Designing a minibinder for an ArsR family regulator

A cysteine, with its polarizable sulfur and its taste for nonpolar company, is the most distinctive residue of this site. It sits in a helix of our target, an ArsR family transcriptional regulator from Fervidobacterium, and we approach it with a minibinder of 82 residues. Every structure here is a computed model, and every rise, fall or standstill in affinity is an estimate, with nothing measured.

Target sequence: MVENLEKYAETLKVIAHPIRLQILMMLKDNEKLCVCEMLPRIGISQPNLSQHLSMMRLSGLVETEKKGNMVFYKLSDNRFLKEFLDLIDKYINAEVK

Starting binder: SWNAEKAYRLFLRDGSLSESKMQFVIRKVRRIIRKFKAGEFTEKDENDLNKYMVILQRGKDLEGKRVARRMVRVAHADPDDQ

This is the structural model for those sequences.
Amino acid sequence: MVENLEKYAETLKVIAHPIRLQILMMLKDNEKLCVCEMLPRIGISQPNLSQHLSMMRLSGLVETEKKGNMVFYKLSDNRFLKEFLDLIDKYINAEVK
Amino acid sequence: SWNAEKAYRLFLRDGSLSESKMQFVIRKVRRIIRKFKAGEFTEKDENDLNKYMVILQRGKDLEGKRVARRMVRVAHADPDDQ
Repeated sequence: MVENLEKYAETLKVIAHPIRLQILMMLKDNEKLCVCEMLPRIGISQPNLSQHLSMMRLSGLVETEKKGNMVFYKLSDNRFLKEFLDLIDKYINAEVK
Repeated sequence: SWNAEKAYRLFLRDGSLSESKMQFVIRKVRRIIRKFKAGEFTEKDENDLNKYMVILQRGKDLEGKRVARRMVRVAHADPDDQ
């Protein structure tokens, strides 16, 4: 139980950006992704993508894993985050029909 | 001379590359795939690959798209699966 809502508010502030939400949804749909997979699908510069990934990593929303010197990103094991993304996905799919 | 940064900037400017420049990118990614499999993949290779993958996946060249999918498959392969 969170005694005040500060931690969840901080998490929501990091999520509340179109690019970061897009990244999180991609990681929800794919176990893990490298920058080489994300960058083609997101219309921003590589330094800008790196800034968003760093912000989410420092906030505990994503984790990194190296494989053959390639860096992969995945969702952290955060129940609130995963349930929040499920809710967003439900609304997005309902609007498309 | 020609490199990942120049190819990337040209692609972003024009939305496409000439056939010869696209073949250059394809050859470079094929080489990166071989280096990755051989355990010789470097941070420079990763930085170059990020630029090349934008070109290959947003571009119209079918061979480029196939090489990009192969790179993704190789990158995700379990070490035990080869």

The binder's third helix lies along target Val35, Cys36, Leu39, Pro40 and Gln46. Its second and fourth helices and nearby loops meet the target's strands and turn from Lys67 to Phe72. Edits always refer to the binder, and each step is compared with the template, the best design so far.

Step 1. What happens with I32L/N50A/R70H, spread over the second, third and fourth helices?

Result: predicted affinity increases greatly, and this becomes the template. Binder Asn50 lay against target Val35, Cys36 and Gln46 and hydrogen-bonded to the Cys36 backbone, whereas Ala50 touches only Cys36. Meanwhile binder Lys51 gains a hydrogen bond to target Gln46, and binder Glu46 settles against target Met70. Binder positions 32 and 70 make no lasting contact before or after, so position 50 is the likeliest cause, though this step cannot isolate it.

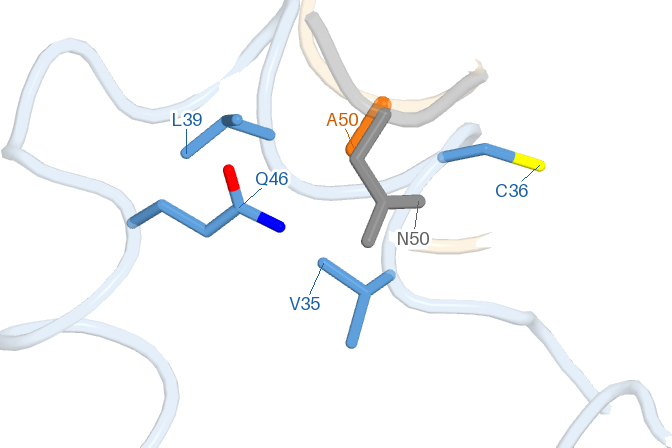
N50A beside target Val35, Cys36, Leu39 and Gln46, with the old side chain gray, the new one orange and target residues blue. Only one of the repeated predictions is pictured each time, with dashes for its possible hydrogen bonds; the text follows the consensus of the predictions, so the two can differ.

Step 2. How does the template respond to E46T/K51T/H76Q, in the third and fourth helices?

Result: predicted affinity decreases sharply, and no reliable binding geometry emerges. In the template, binder Glu46 hydrogen-bonds to the backbone of target Val71, binder Lys51 to target Gln46, and binder His76 to target Glu37 while resting on target Lys32 and Phe72. Threonines may be too short and glutamine a poor substitute for a ring, but we cannot divide the blame.

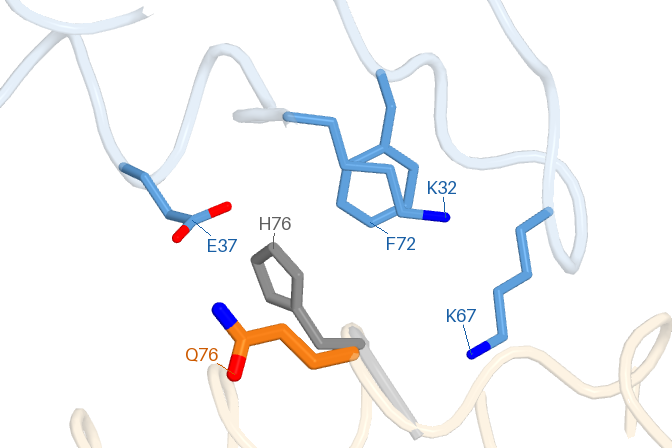
H76Q laid onto the template's pose, near target Lys32, Glu37, Lys67 and Phe72.

Step 3. What does A50N do alone, restoring the original residue?

Result: predicted affinity decreases, so Ala50 stays. Binder Asn50 recovers its contacts with target Val35 and Gln46 and its hydrogen bond to the Cys36 backbone. However, binder Lys51 loses its bond to target Gln46, and binder Arg58 its bond to the target Leu39 backbone. A small side chain here probably lets the neighbors sit better: a residue can add contacts and still cost the design.

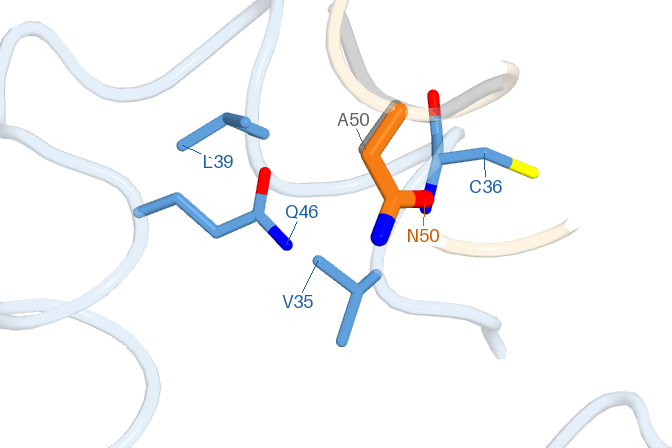
A50N among target Val35, Cys36, Leu39 and Gln46.

Step 4. Suppose we make F41I, in the loop before the third helix?

Result: the edit decreases predicted affinity and is dropped. Binder Ile41 keeps the backbone hydrogen bond to target Asn69 and the contact with Met70, and now leans on Asn69 too. Binder residues 36, 49 and 50 gain contacts, but the fourth helix loses some with target Glu37, Lys67 and Met70. Swapping a flat ring for a branched chain may shift how the binder sits.

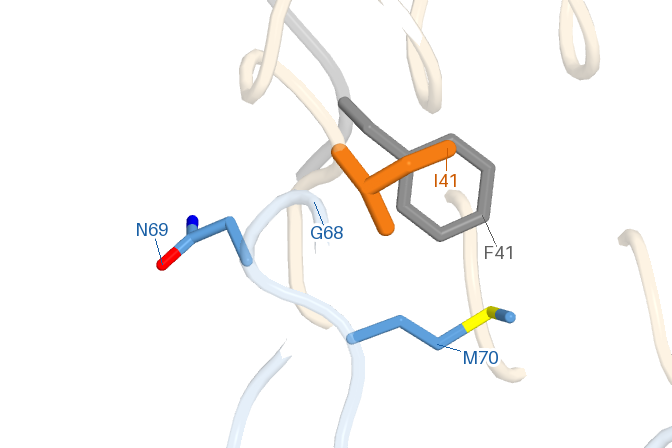
F41I next to target Gly68, Asn69 and Met70.

Step 5. And F41Y, which adds a hydroxyl to the ring?

Result: predicted affinity decreases here too, and Phe41 remains. Binder Tyr41 makes the same contacts as isoleucine did, with no hydrogen bond from its hydroxyl. Binder Glu46 slips off target Met70, and binder Ala50 off target Cys36. The position seems sensitive to both shape and polarity.

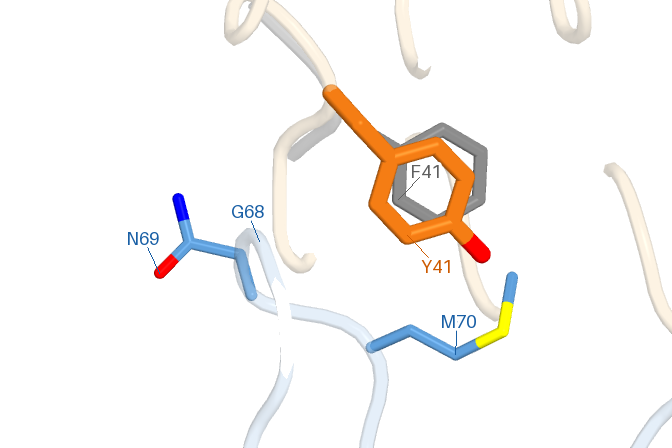
F41Y next to target Gly68, Asn69 and Met70.

Step 6. What comes of E46F/N47S/L49V/D78E, in the third helix and the tail?

Result: we see a large decrease in predicted affinity, with no trustworthy model of the complex. A phenylalanine side chain cannot supply binder Glu46's hydrogen bond to target Val71, and valine has less reach than binder Leu49, which rests on target Cys36. Binder Asn47 had bonded to target Gln46, while binder Asp78 only grazed target Lys67. Any of these changes could contribute.

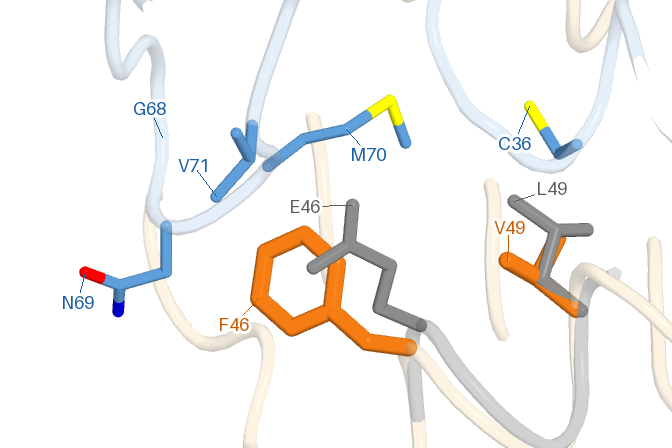
E46F and L49V laid onto the template's pose, near target Cys36, Gly68, Asn69, Met70 and Val71.

Step 7. What about Q57M, late in the third helix?

Result: predicted affinity increases, giving a new template. Binder Met57 lies on target Pro40 just as glutamine did, and binder Ala50 eases off target Cys36. With no new partner, the likely explanation is chemical: a flexible, nonpolar chain suits the hydrocarbon ring of proline better than an amide does.

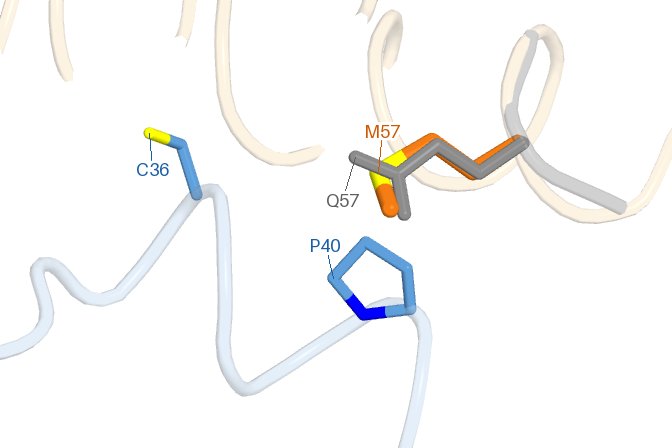
Q57M with target Cys36 and Pro40.

Step 8. Where does F36V/L49E/K51S/P79K take us?

Result: predicted affinity decreases steeply, and the binder cannot be placed with confidence. The edits shrink binder Phe36, which covered target Met70, put a charge where binder Leu49 met target Cys36, and shorten binder Lys51, the partner of target Gln46. Binder Pro79 hardly reached the target. Lost nonpolar packing is a plausible, untested cause.

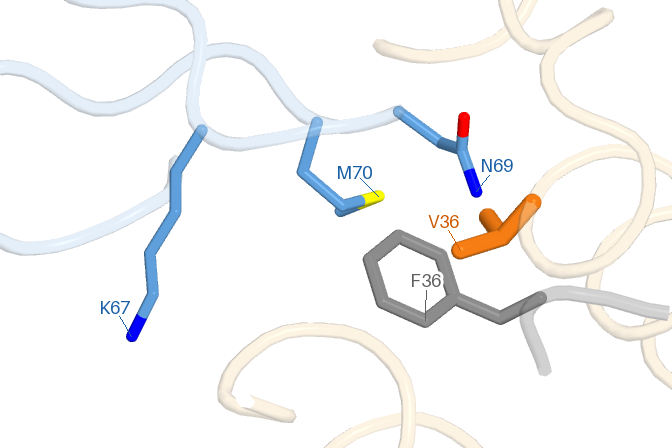
F36V near target Lys67, Asn69 and Met70.

Step 9. How does L49D/R58F/V72T fare, in the third and fourth helices?

Result: a large decrease in predicted affinity again comes without a dependable pose. Binder Arg58 hydrogen-bonded to the backbone of target Leu39, Pro40 and Ile42. Arginine is well suited to the carbonyls exposed at a helix end, and a phenyl ring cannot imitate it. The other edits put polar groups where binder Leu49 met target Cys36 and binder Val72 met target Glu37, so no single cause is established.

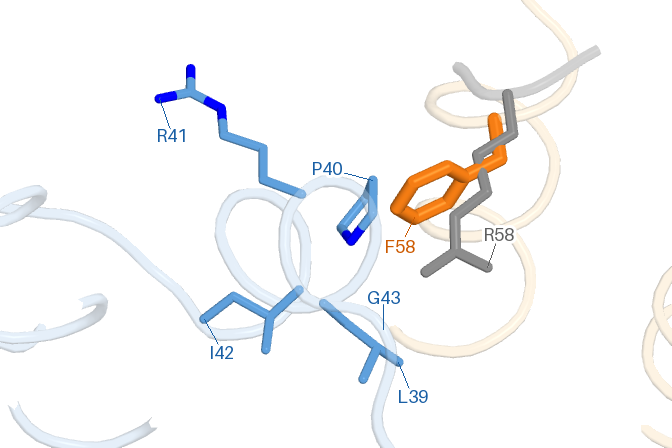
R58F laid onto the template's pose, near target Leu39, Pro40, Arg41, Ile42 and Gly43.

Step 10. What follows from Y8L/F36H/M53G/A75P, one edit in each helix?

Result: predicted affinity decreases greatly, and the docking is uncertain. Binder Phe36 and Ala75 had touched target Met70, binder Met53 had covered target Cys36, and binder Tyr8 was only at the fringe. Glycine removes a side chain, histidine adds polarity, and both glycine and proline tend to disturb helices, so the fold may suffer along with the interface.

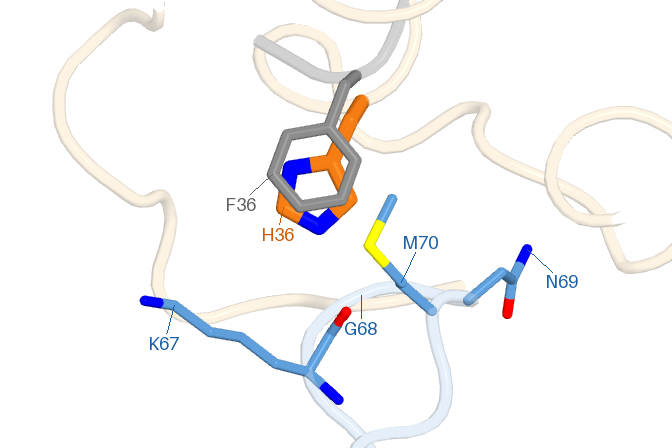
F36H laid onto the template's pose, near target Lys67, Gly68, Asn69 and Met70.

Step 11. What if we try F36E/E46D/V54Y/R58E, in the second and third helices?

Result: the set decreases predicted affinity sharply, leaving no convincing pose. A charge replaces binder Phe36 at target Met70, binder Glu46 is shortened at target Val71, and a bulky ring replaces binder Val54 at target Leu39 and Pro40. Binder Glu58 would probably repel the backbone oxygens that arginine bonded to. The outcome belongs to the set and judges no member separately.

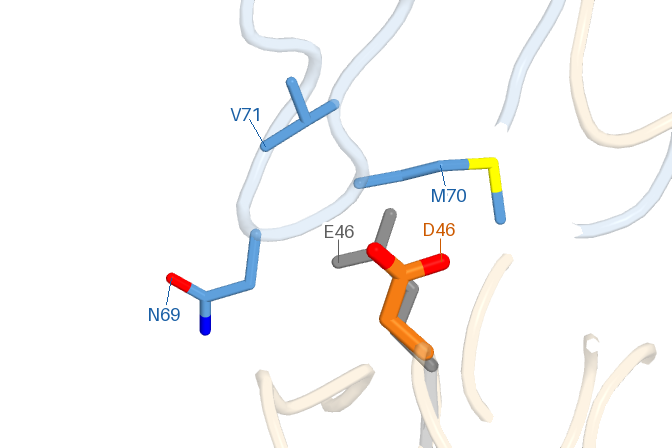
E46D near target Asn69, Met70 and Val71.

Step 12. What is the effect of F41L/E46Q/A50F/V54I, in the third helix and the loop before it?

Result: predicted affinity decreases by a large margin. Binder Phe50 presses on target Val35, Cys36, Leu39 and Gln46, which alanine only brushed, and binder Ile54 keeps valine's partners. But binder Leu41 stops packing on target Asn69 and Met70, and binder Gln46 moves its hydrogen bond from the target Val71 backbone to that of Asn69. Binder Lys51, Arg58 and Ala75 also lose contacts. Crowding at position 50 would fit step 3, though the other edits may share the cost.

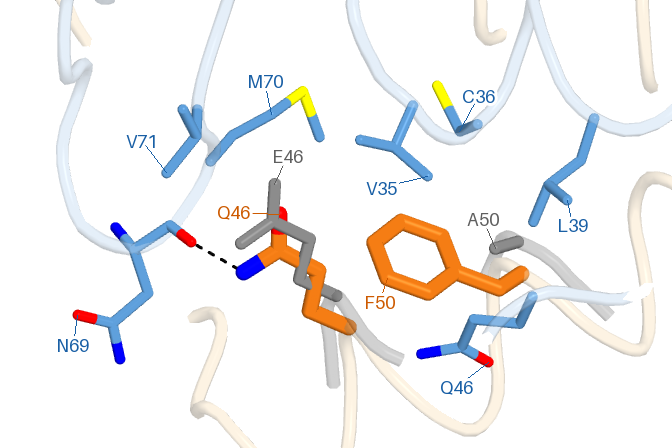
A50F and E46Q with target Val35, Cys36, Leu39, Gln46, Asn69, Met70 and Val71.

Step 13. And L32I/E46Q/A50N/M57E, in the second and third helices?

Result: predicted affinity is essentially unchanged, and the template stays. Binder Asn50 regains its old contacts, and binder Lys51 again loses target Gln46. The binder's Gln46 keeps the bond to target Val71 but leaves Met70, binder Glu57 still lies on target Pro40, and binder His76 loses its backbone bond to target Lys67. Binder Ile32 makes no lasting contact. Given steps 3 and 7 we might expect a decrease, and the contacts do not explain its absence. Effects need not simply add.

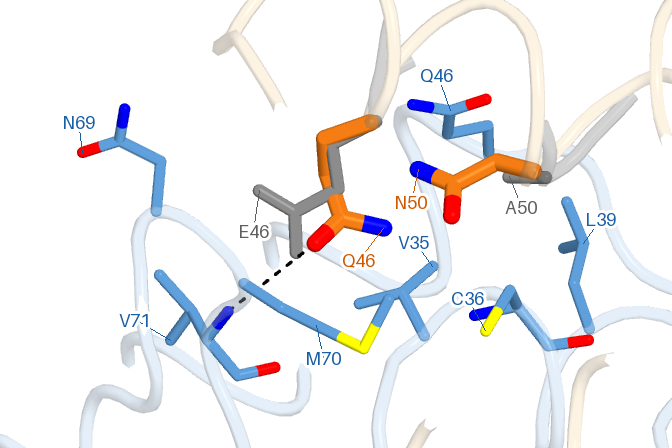
A50N and E46Q with target Val35, Cys36, Leu39, Gln46, Asn69, Met70 and Val71.

Step 14. What does W2M do, at the start of the chain?

Result: predicted affinity holds level, and the edit is not kept. Neither tryptophan nor methionine stays in touch with the target, which probably explains the indifference.

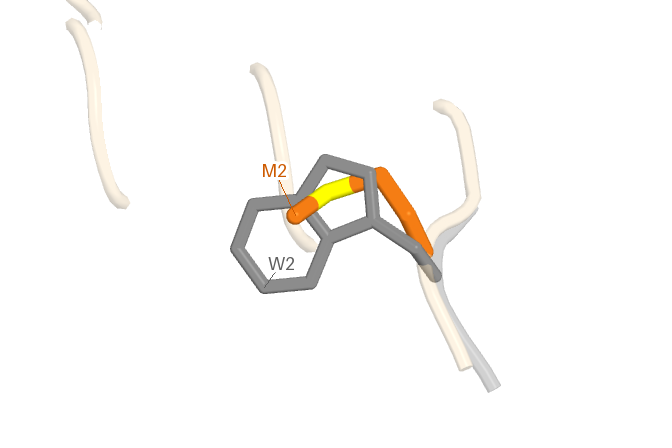
W2M, with no target residue close enough to be drawn.

Step 15. How about V72I, in the fourth helix?

Result: there is no appreciable change in predicted affinity, so Val72 remains. Both binder residues rest against target Glu37, and the extra carbon finds no new partner.

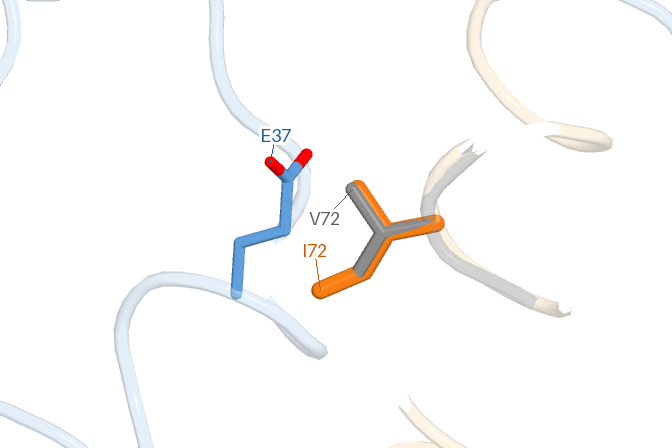
V72I beside target Glu37.

Step 16. What happens with W2M/K21H/E46D/N47D?

Result: predicted affinity increases, and all four edits enter the template. Binder Asp46 keeps glutamate's contact with target Met70 and its bond to the Val71 backbone. Binder Asp47 hydrogen-bonds to target Gln46 through both backbone and side chain, where asparagine had only grazed it. Binder Glu43 now forms a salt bridge with target Lys66 and touches Asn69, and binder Arg58 leans on target Pro40, although binder His76 gives up its backbone bond to target Lys67. Binder positions 2 and 21 stay clear of the target, so the aspartates are the likelier cause, but neither is tested alone.

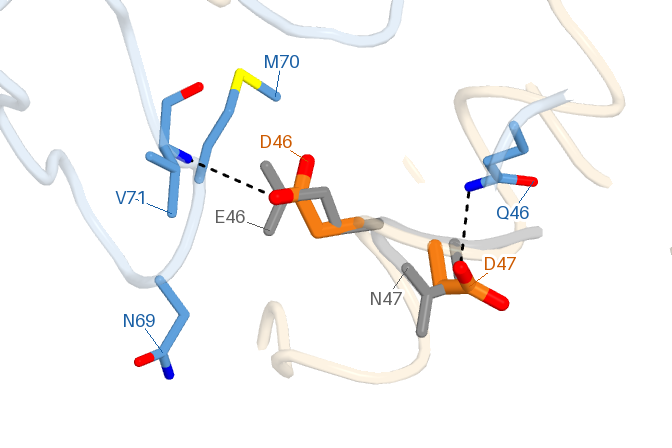
E46D and N47D with target Gln46, Asn69, Met70 and Val71.

Step 17. Suppose we make M57F, in the third helix?

Result: predicted affinity decreases, and Met57 is retained. Binder Phe57 still meets target Pro40, but neighboring binder Arg58 no longer packs there. Nonpolar character is apparently not enough, as a rigid ring may crowd a spot to which an unbranched chain can adapt.

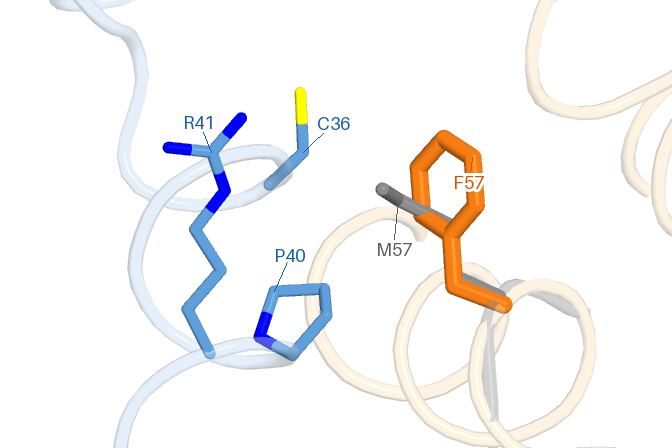
M57F with target Cys36, Pro40 and Arg41.

Step 18. What does E43D do, at the head of the third helix?

Result: the edit decreases predicted affinity, so Glu43 stays. Binder Asp43 keeps the salt bridge to target Lys66 but no longer touches Asn69, while binder Phe36 picks up target Gly68. Since the charge is the same, glutamate's extra length probably matters.

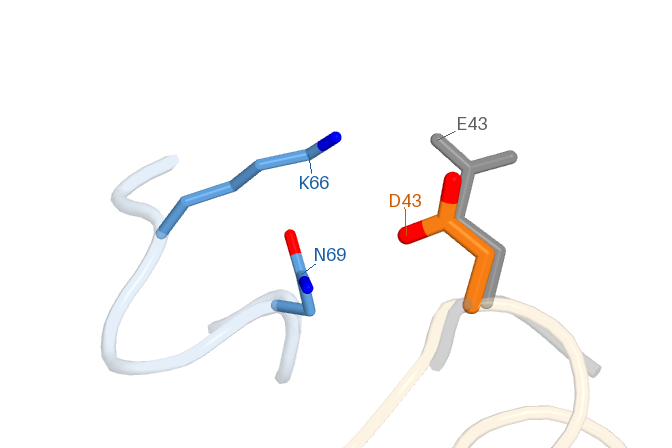
E43D with target Lys66 and Asn69.

The best design overall is the template from step 16, carrying W2M/K21H/I32L/E46D/N47D/N50A/Q57M/R70H. Its predicted affinity is far above that of the start, and its interface is modelled with confidence.

Final binder: SMNAEKAYRLFLRDGSLSESHMQFVIRKVRRLIRKFKAGEFTEKDDDDLAKYMVILMRGKDLEGKRVARHMVRVAHADPDDQ

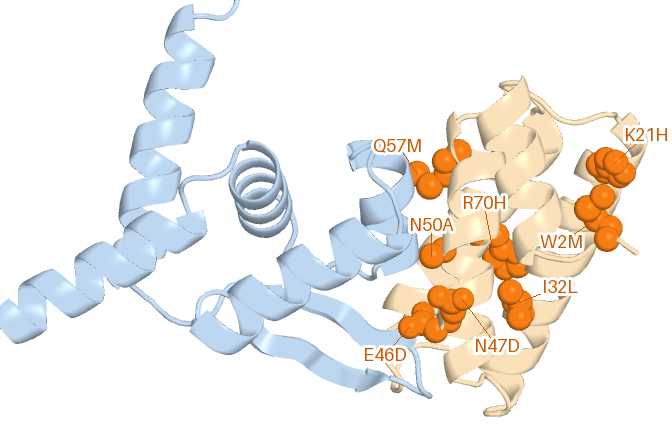
The whole final complex, with the target pale blue, the binder pale orange and side chains that differ from the start as orange spheres.

So what does this target want? Along its helical patch, the predictions favor a nonpolar face: binder Leu49 and Met53 on target Cys36, a small Ala50 by target Val35, Val54 on target Leu39 and Pro40, and a flexible Met57 on target Pro40. At its strands and turn, they favor binder Phe36 and Phe41 against target Met70, with Ala75 alongside.

Around this core, the predictions favor polar groups of the proper reach: binder Glu43 for target Lys66, Asp46 for the target Val71 backbone, Asp47 and Lys51 for target Gln46, Arg58 for the backbone of target Leu39 and Pro40, and His76 for target Glu37. Single edits support the choices at binder positions 41, 43, 50 and 57, while the rest lean on modelled contacts and grouped edits.

The predictions argue against enlarging binder position 50, replacing Phe41 with isoleucine or tyrosine, shortening Glu43 or putting a phenyl ring at position 57. More tentatively, they discourage charges in the nonpolar face, helix breakers at the interface and the loss of Arg58.